Designing a minibinder against SirA

The target is the sporulation inhibitor of replication protein SirA, from Bacillaceae.

Target sequence: MVRYWIYLLNDEVAAHYRHRTEKVVELLREHQYAKAPLKTICRKQVEFITERLSFSRLELGLKQYFSGHVGKNLERNMFILRNDVGEEALLVVQKRRLLLVADSASLAADIGQALAQLAPSFLAVAADFADYHWLSAPAQGRKFA

Starting binder sequence: LKKISEVSDEELSRALEMFMEVARMGAGGAVAMKAEQDAAELGVDLDDLYRYFIKRAREQAEN

The two are predicted to dock like this:
């Protein structure tokens, strides 16, 4: 089973930090574990660099781009995702990040590819903050088009 | 150390209720920390607790 935090960065921040992603991850980690007053400072910095998430936009995108079953809970804050081999994942939707818990890395990657269709700047961070990866390739040519 | 089948349905249902409540509150990392804490208190593997949560969430979403 694999577990990721997934953040949506604003495109300008993502373009600036693609070569220094570890600095972003360090901030996200500090926010996770900091105590007041540092936690309040970290929270404001995280809010400045990230985008708010929309459950309804995620639902539409997942239903369009994820090949498996897309379920949701009654509170409309979680997706239950299942592939054609019966592996399952939980995607918890919070204000500024997702928690992904998936049976396999392959299922996590498939969900990540669906999210990448919605926005270019999703950053996945391992739950222990020891590793990270961007869900899509850098948008290097898009600034000129 | 314990299997999920060795934990009472009442204890597991309470852990699920707390996980759902923390997730609903939107308090960032608290949802993952609560799951870790409850797995430790129940004496179960965290991955097994999450599989239980996924199963129950799926059952509740299906009629």
């Amino acid at each position: 089973m694999v577990r990721y935090w997934i953040y949506l960065l604003n495109d300008e921040v993502a373009a600036h930090y693609r070569h220094r992603t570890e600095k972003v991850v360090e901030l996200l980690r500090e926010h996770q574990y900091a105590k007041a007053p540092l936690k309040t400072i970290c929270r404001k910095q995280v809010e400045f660099i990230t985008e708010r998430l929309s459950f309804s936009r995620l639902e539409l995108g997942l239903k369009q781009y994820f090949s498996g079953h897309v379920g949701k809970n009654l509170e409309r804050n979680m997706f239950i995702l299942r592939n054609d081999v019966g592996e399952e994942a939980l995607l918890v939707v919070q204000k500024r990040r997702l928690l992904l818990v998936a049976d396999s890395a392959s299922l996590a990657a498939d969900i990540g590819q669906a999210l990448a269709q919605l926005a270019p700047s999703f950053l996945a961070v391992a739950a222990d903050f020891a590793d990270y990866h961007w869900l899509s390739a850098p948008a290097q040519g898009r600034k000129f088009a | 150390l314990k299997k999920i089948s060795e934990v009472s349905d009442e204890e597991l249902s309470r852990a699920l209720e707390m996980f759902m409540e923390v997730a609903r509150m939107g308090a960032g990392g608290a949802v993952a920390m609560k799951a870790e804490q409850d797995a430790a208190e129940l004496g179960v593997d965290l991955d097994d607790l999450y599989r239980y949560f996924i199963k129950r969430a799926r059952e509740q979403a299906e009629n």

Nothing here is measured experimentally; all structures and binding effects are computational predictions.

Design 1. Would a binder with Y to L at position 50 and A to M at position 57 bind better or worse than the starting design? Prediction: Far worse. In the binder's third helix, Y50 lies against target M1, R3 and V101, and leucine no longer reaches R3. Binder M57 adds target M78 and L90 to its I80 contact, while binder M20 loses M78. Either the missing ring or crowding at position 57 could be responsible. The starting design remains the current lead.

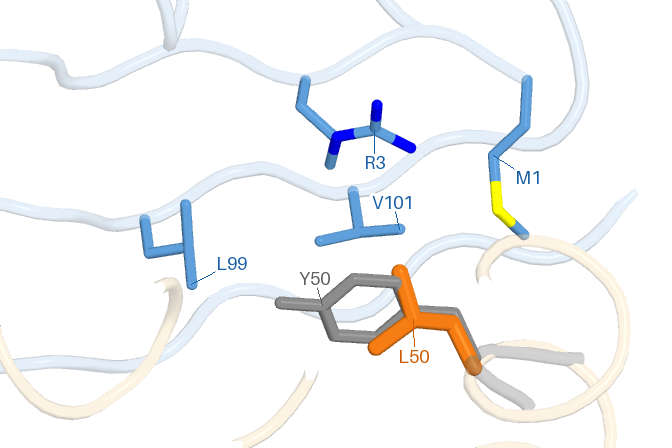
Y to L at position 50 beside target M1, R3, L99 and V101, with the old side chain gray, the new one orange and target residues blue. Throughout, dashed lines are the polar contacts of just the one model drawn; the text goes by what most predictions agree on, which may be fewer bonds.

Design 2. What is the effect on binding of G to D at position 29 with L to E at position 46? Prediction: Negative. In the second helix, G29 only grazes the target, whereas D29 forms salt bridges with target K39 and R97 and a backbone hydrogen bond to Q32. In the third, E46 keeps leucine's contact with target R3 and adds a salt bridge. These gains do not explain the decline.

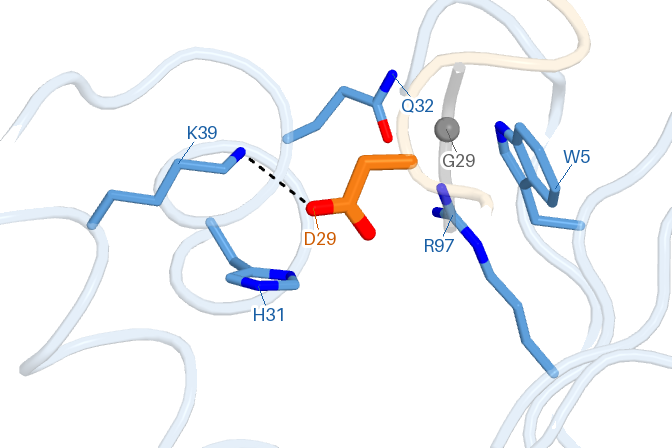
G to D at position 29, with target W5, H31, Q32, K39 and R97.

Design 3. Which binds more strongly, the current lead or a design with G to S at position 26, I to T at position 54 and A to R at position 57? Prediction: The lead, by far. Its loop residue G26 brushes target Q94, its I54 rests on target E88, A89 and L90, and its A57 meets target I80. The variant cannot be placed reliably, so a poor fit for arginine beside nonpolar I80 is only a guess.

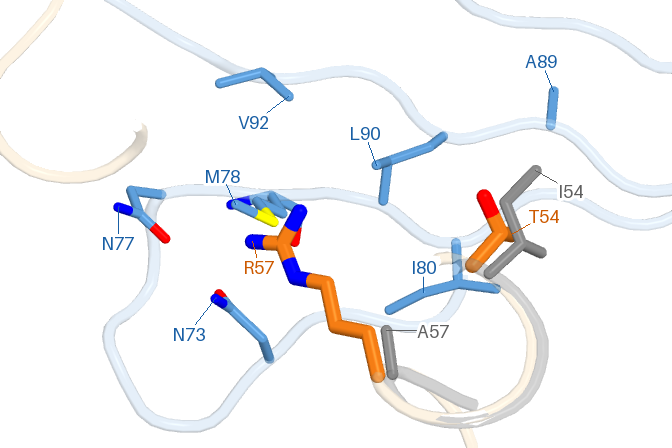
I to T at position 54 and A to R at position 57, overlaid on the earlier pose, with target N73, N77, M78, I80, A89, L90 and V92.

Design 4. Is binding diminished by M to Y at position 20? Prediction: Yes, greatly. In the first helix, M20 touches target N73 and M78. Tyrosine trades N73 for R76, and binder R24 gains a backbone hydrogen bond to target N77, but binder F19 loses target M78 and V92. The rigid ring may disturb its neighbor's hydrophobic packing.

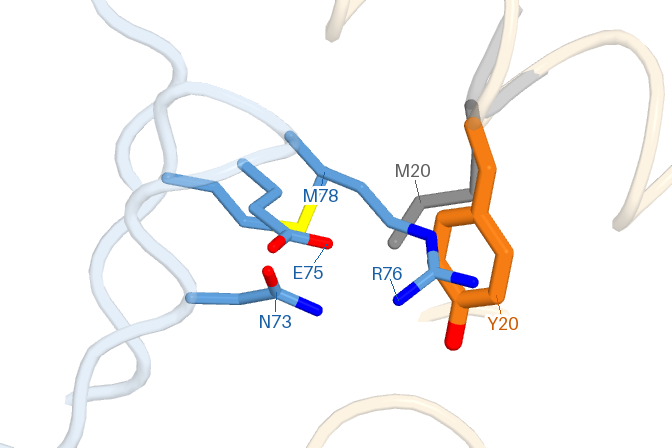
M to Y at position 20, with target N73, E75, R76 and M78.

Design 5. Would I regret ordering V to A at position 31 with Y to F at position 50? Prediction: Probably; binding gets much worse. Second-helix residue 31 skims target W5, Q94 and L99 either way, and F50 keeps tyrosine's partners, target M1, R3 and V101. Contacts even appear elsewhere, leaving the drop unexplained. The tyrosine hydroxyl may matter, but its removal is not isolated.

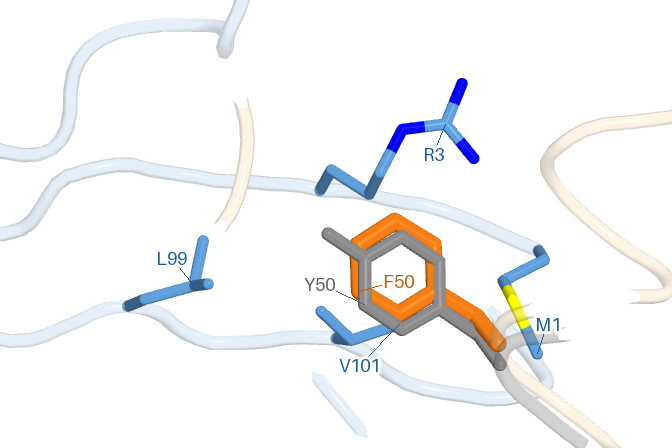
Y to F at position 50, with target M1, R3, L99 and V101.

Design 6. Would the variant with R to I at position 58 bind the target better or worse than the current lead? Prediction: Far worse. In the third helix, R58 forms a salt bridge with target E88, despite lying near the similarly charged target R82. Isoleucine gives up E88 and touches target I80 instead. The charge pair seems to be worth more than the nonpolar contact and the relief from repulsion.

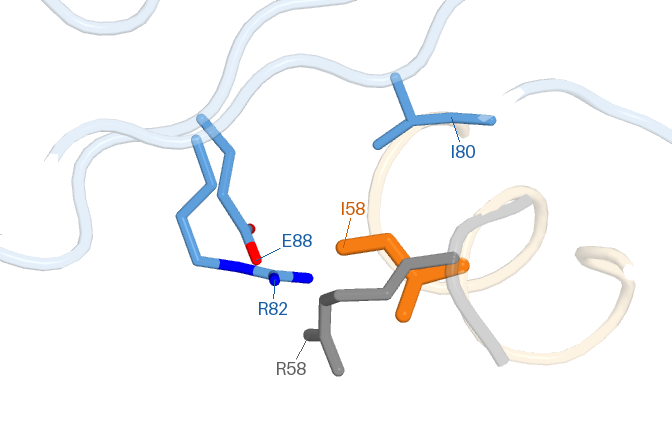
R to I at position 58, with target I80, R82 and E88.

Design 7. What is the effect on binding of R to V at position 51 with A to W at position 61? Prediction: Strongly negative. Both sit in the third helix. V51 still touches target M1 but loses arginine's salt bridge to target D103. Where alanine hardly reaches, W61 spreads over target K72, N73, M78, F79 and I80. The cost could come from the lost charge, the added bulk or both.

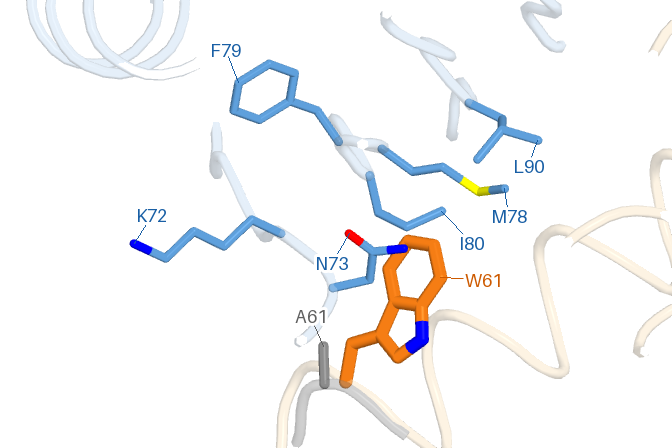
A to W at position 61, with target K72, N73, M78, F79, I80 and L90.

Design 8. Rank A to D at position 27 against the current lead: which binds more strongly? Prediction: The variant appears stronger. In the loop after the first helix, A27 only brushes target Q94. Aspartate settles against target K95 and R96 and hydrogen-bonds to their backbone, while binder G26 gains a backbone bond to Q94. A carboxylate readily accepts bonds from backbone amides, which may anchor the loop. This becomes the current lead.

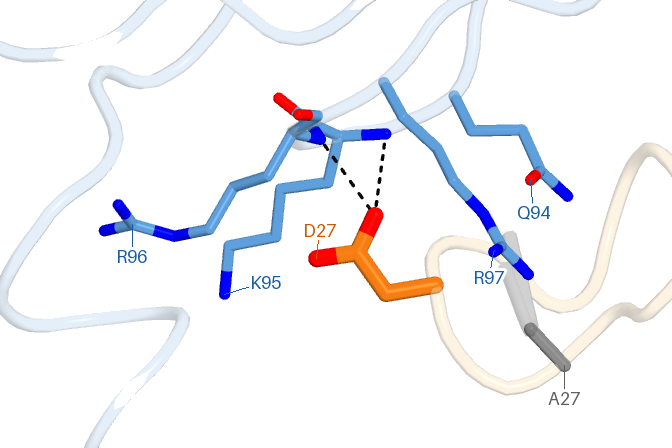
A to D at position 27, the earlier binder overlaid on the new pose, with target Q94, K95, R96 and R97.

Design 9. Is binding diminished by F to E at position 19, L to M at position 46 and E to D at position 62? Prediction: Yes, severely. In the lead, F19 nestles among target M78, L90 and V92, L46 meets target R3, and E62 has no stable partner. No dependable bound structure emerges for the variant. Putting a charge on that hydrophobic patch is a likely cause, though the edits are not separated.

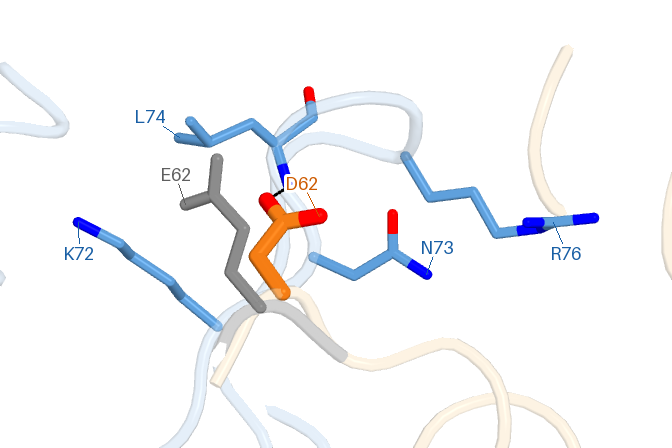
E to D at position 62, with target K72, N73, L74 and R76.

Design 10. Would I regret ordering M to T at position 20, D to S at position 45 and Q to E at position 60? Prediction: No, binding improves. T20 exchanges methionine's contact with target M78 for a hydrogen bond to target R76. Third-helix Q60 only grazes target L74, but E60 hydrogen-bonds to target N73 and pairs with R76. Binder L16 and E17 also engage R76, while loop residue 45 stays unattached. Surrounding this arginine plausibly outweighs losses such as binder R24's salt bridge to target E75. All three edits carry forward.

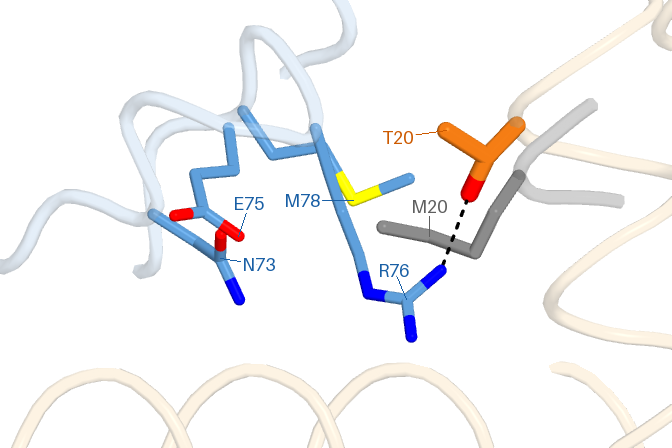
M to T at position 20, with target N73, E75, R76 and M78.

Design 11. Would a design with A to Y at position 32, R to I at position 51 and E to W at position 60 bind better or worse than the current lead? Prediction: Far worse. The edits replace a small second-helix residue against target W5 and remove the charges that pair with target D103 and R76. Any of these could hurt, and the variant's position on the target is too uncertain to say which.

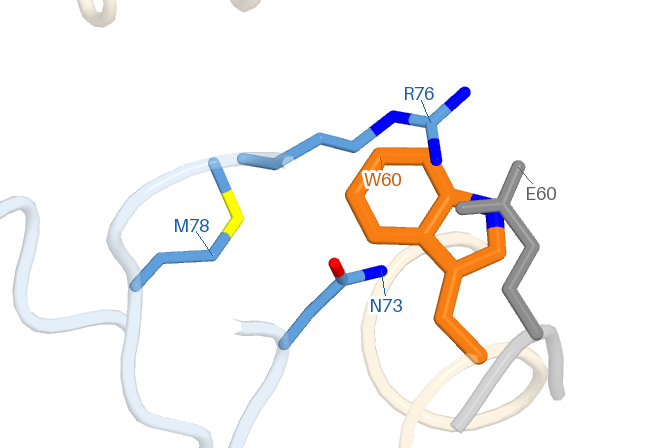
E to W at position 60, with target N73, R76 and M78.

Design 12. What is the effect on binding of V to I at position 22, A to R at position 23 and R to N at position 58? Prediction: Strongly negative. In the first helix, residue 22 loses its faint touch on target Q94, and R23 leans on target V92 and Q94 without alanine's backbone hydrogen bond. N58 trades the salt bridge with target E88 for contact with I80, echoing design 6 and making that edit a reasonable suspect.

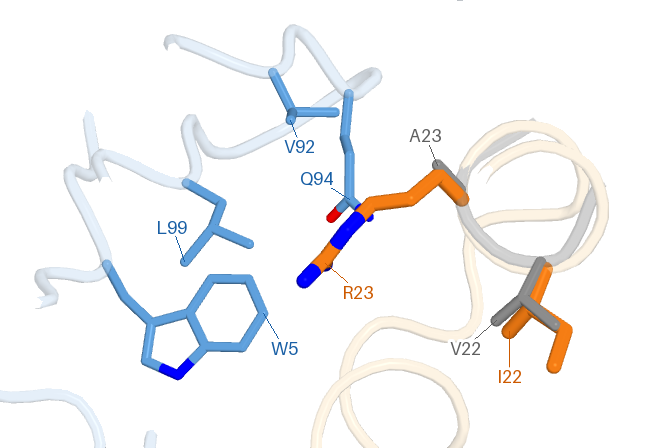
A to R at position 23 and V to I at position 22, with target W5, V92, Q94 and L99.

Design 13. Rank K to V at position 34 against the current lead: which binds more strongly? Prediction: Neither; they look equivalent. This second-helix position makes no lasting target contact with either side chain, which probably explains its tolerance. The edit is not kept.

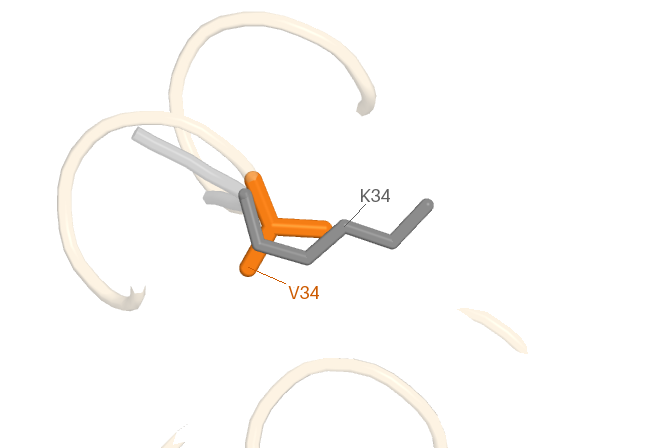
K to V at position 34, with no target residue near enough to draw.

Design 14. Is binding diminished by E to A at position 11? Prediction: No, it stays about the same. Neither glutamate nor alanine engages the target from this spot in the first helix, so the charge seems dispensable. The current lead stands.

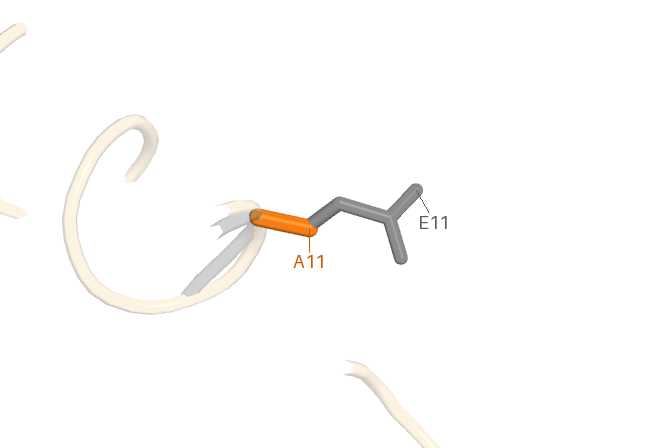
E to A at position 11, with no target residue near enough to draw.

Design 15. Would I regret ordering R to I at position 51, I to V at position 54 and E to Q at position 60? Prediction: Probably; binding gets much worse. I51 loses the salt bridge to target D103, V54 loses target A89, and Q60 releases target N73 and R76. Binder L16, E17 and T20 also lose interactions with R76. The missing charges look more important than the shorter side chain at position 54.

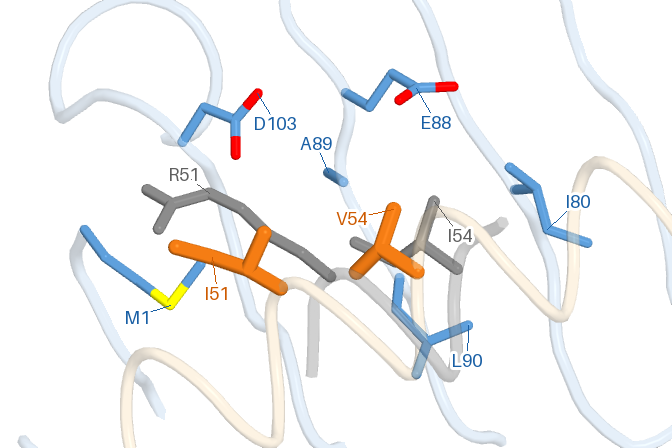
I to V at position 54 and R to I at position 51, with target M1, I80, E88, A89, L90 and D103.

Design 16. Would a design with I to G at position 54 bind the target better or worse than the current lead? Prediction: Neither; about the same. Glycine gives up most of isoleucine's contact with target E88, A89 and L90. Other binder residues may compensate: Y50 loses target M1 but gains L99, A57 meets target N73, and R58 meets target I80. A well-packed side chain is apparently not always essential. The lead keeps I54.

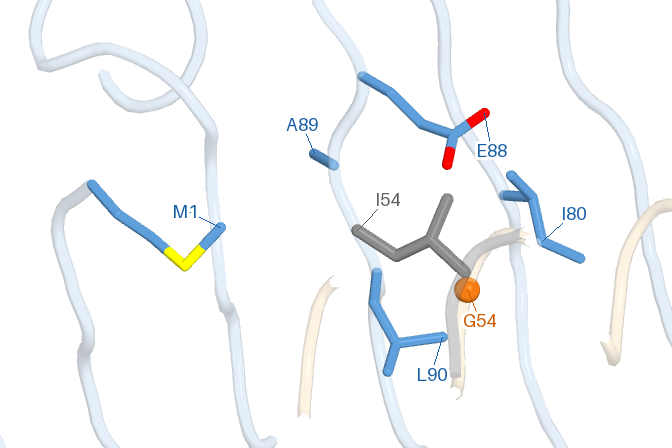
I to G at position 54, with target M1, I80, E88, A89 and L90.

Design 17. What is the effect on binding of G to D at position 29 with E to Q at position 60? Prediction: Negative. D29 touches target Q32 without glycine's backbone hydrogen bond and gains a salt bridge to target K39. Q60 again lets go of target N73 and R76, and binder L16 and E17 lose R76 too. Both edits appear in earlier designs with weaker predicted binding, but neither is tested alone.

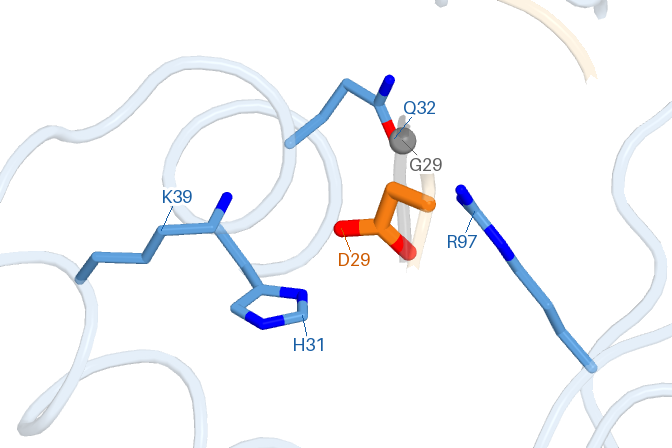
G to D at position 29, with target H31, Q32, K39 and R97.

Design 18. Rank E to Q at position 17 against the current lead: which binds more strongly? Prediction: The lead does. Glutamine is similar in size but neutral, so the first helix's salt bridge to target R76 disappears. Binder L16 loses R76 as well, and T20 gives up its hydrogen bond there while gaining target E75, N77 and M78. The charge at position 17 appears to help hold this cluster together.

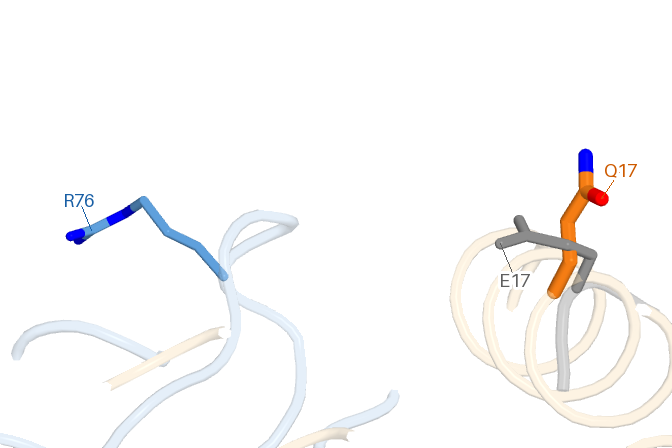
E to Q at position 17, with target R76.

Design 19. Is binding diminished by R to Q at position 24 with V to S at position 31? Prediction: No, it is enhanced. In the first helix, Q24 preserves arginine's hydrogen bond to the backbone of target E75. S31 swaps valine's contact with target W5 for a hydrogen bond to target Q94, which binder A23 releases. Binder D27 gains bonds to target H31 and R97. A better seated loop may explain the gain, though neither edit can be credited alone. Both are kept.

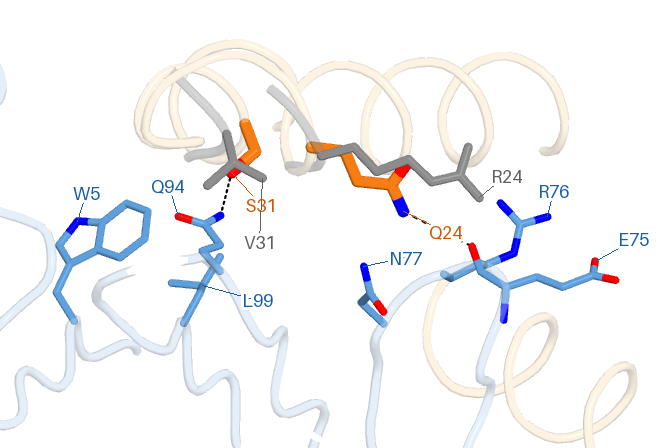
V to S at position 31 and R to Q at position 24, with target W5, E75, R76, N77, Q94 and L99.

Design 19 is the best overall, combining its own edits with those of designs 8 and 10. Its interface is modelled with confidence, and it is predicted to bind far better than the start.

Final binder sequence: LKKISEVSDEELSRALEMFTEVAQMGDGGASAMKAEQDAAELGVSLDDLYRYFIKRAREEAEN

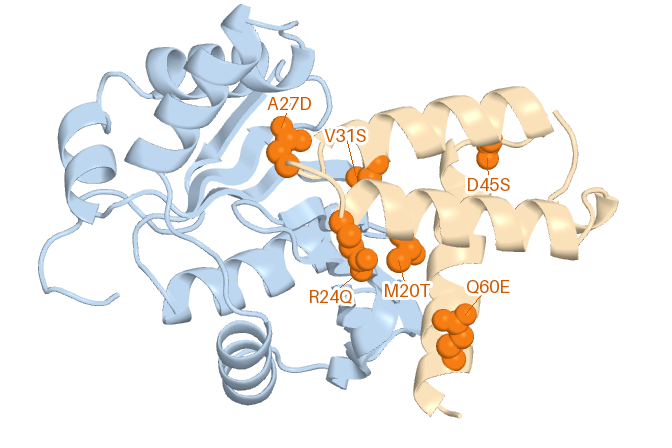
The whole final complex, with the target pale blue, the binder pale orange and side chains that differ from the start as orange spheres.

The predictions favor a binder that surrounds target R76, using glutamates at positions 17 and 60, threonine at 20 and leucine at 16. They also favor aspartate at loop position 27, which ends up beside target H31, K39 and R97. Nearby, the best design bonds to target Q94 through G28 and S31, to target Q32 through G29, and to target E75 through Q24.

Elsewhere, the predictions favor keeping aromatic F19 on target M78, V92 and L99, Y50 on target M1, R3 and V101, and arginines at 51 and 58 for target D103 and E88. Alanines at 32 and 57 appear to suit target W5 and I80. Single edits support the charges at 17, 27 and 58, while the other preferences rest largely on grouped edits or contacts. Positions 11, 34 and even 54 tolerate the single edits tried.

The predictions argue against tyrosine at 20, against neutralizing the charges that face target R76, E88 and D103 and, less certainly, against a charge at 19 or 29 or extra bulk at 32, 57 or 61, even where it adds contacts.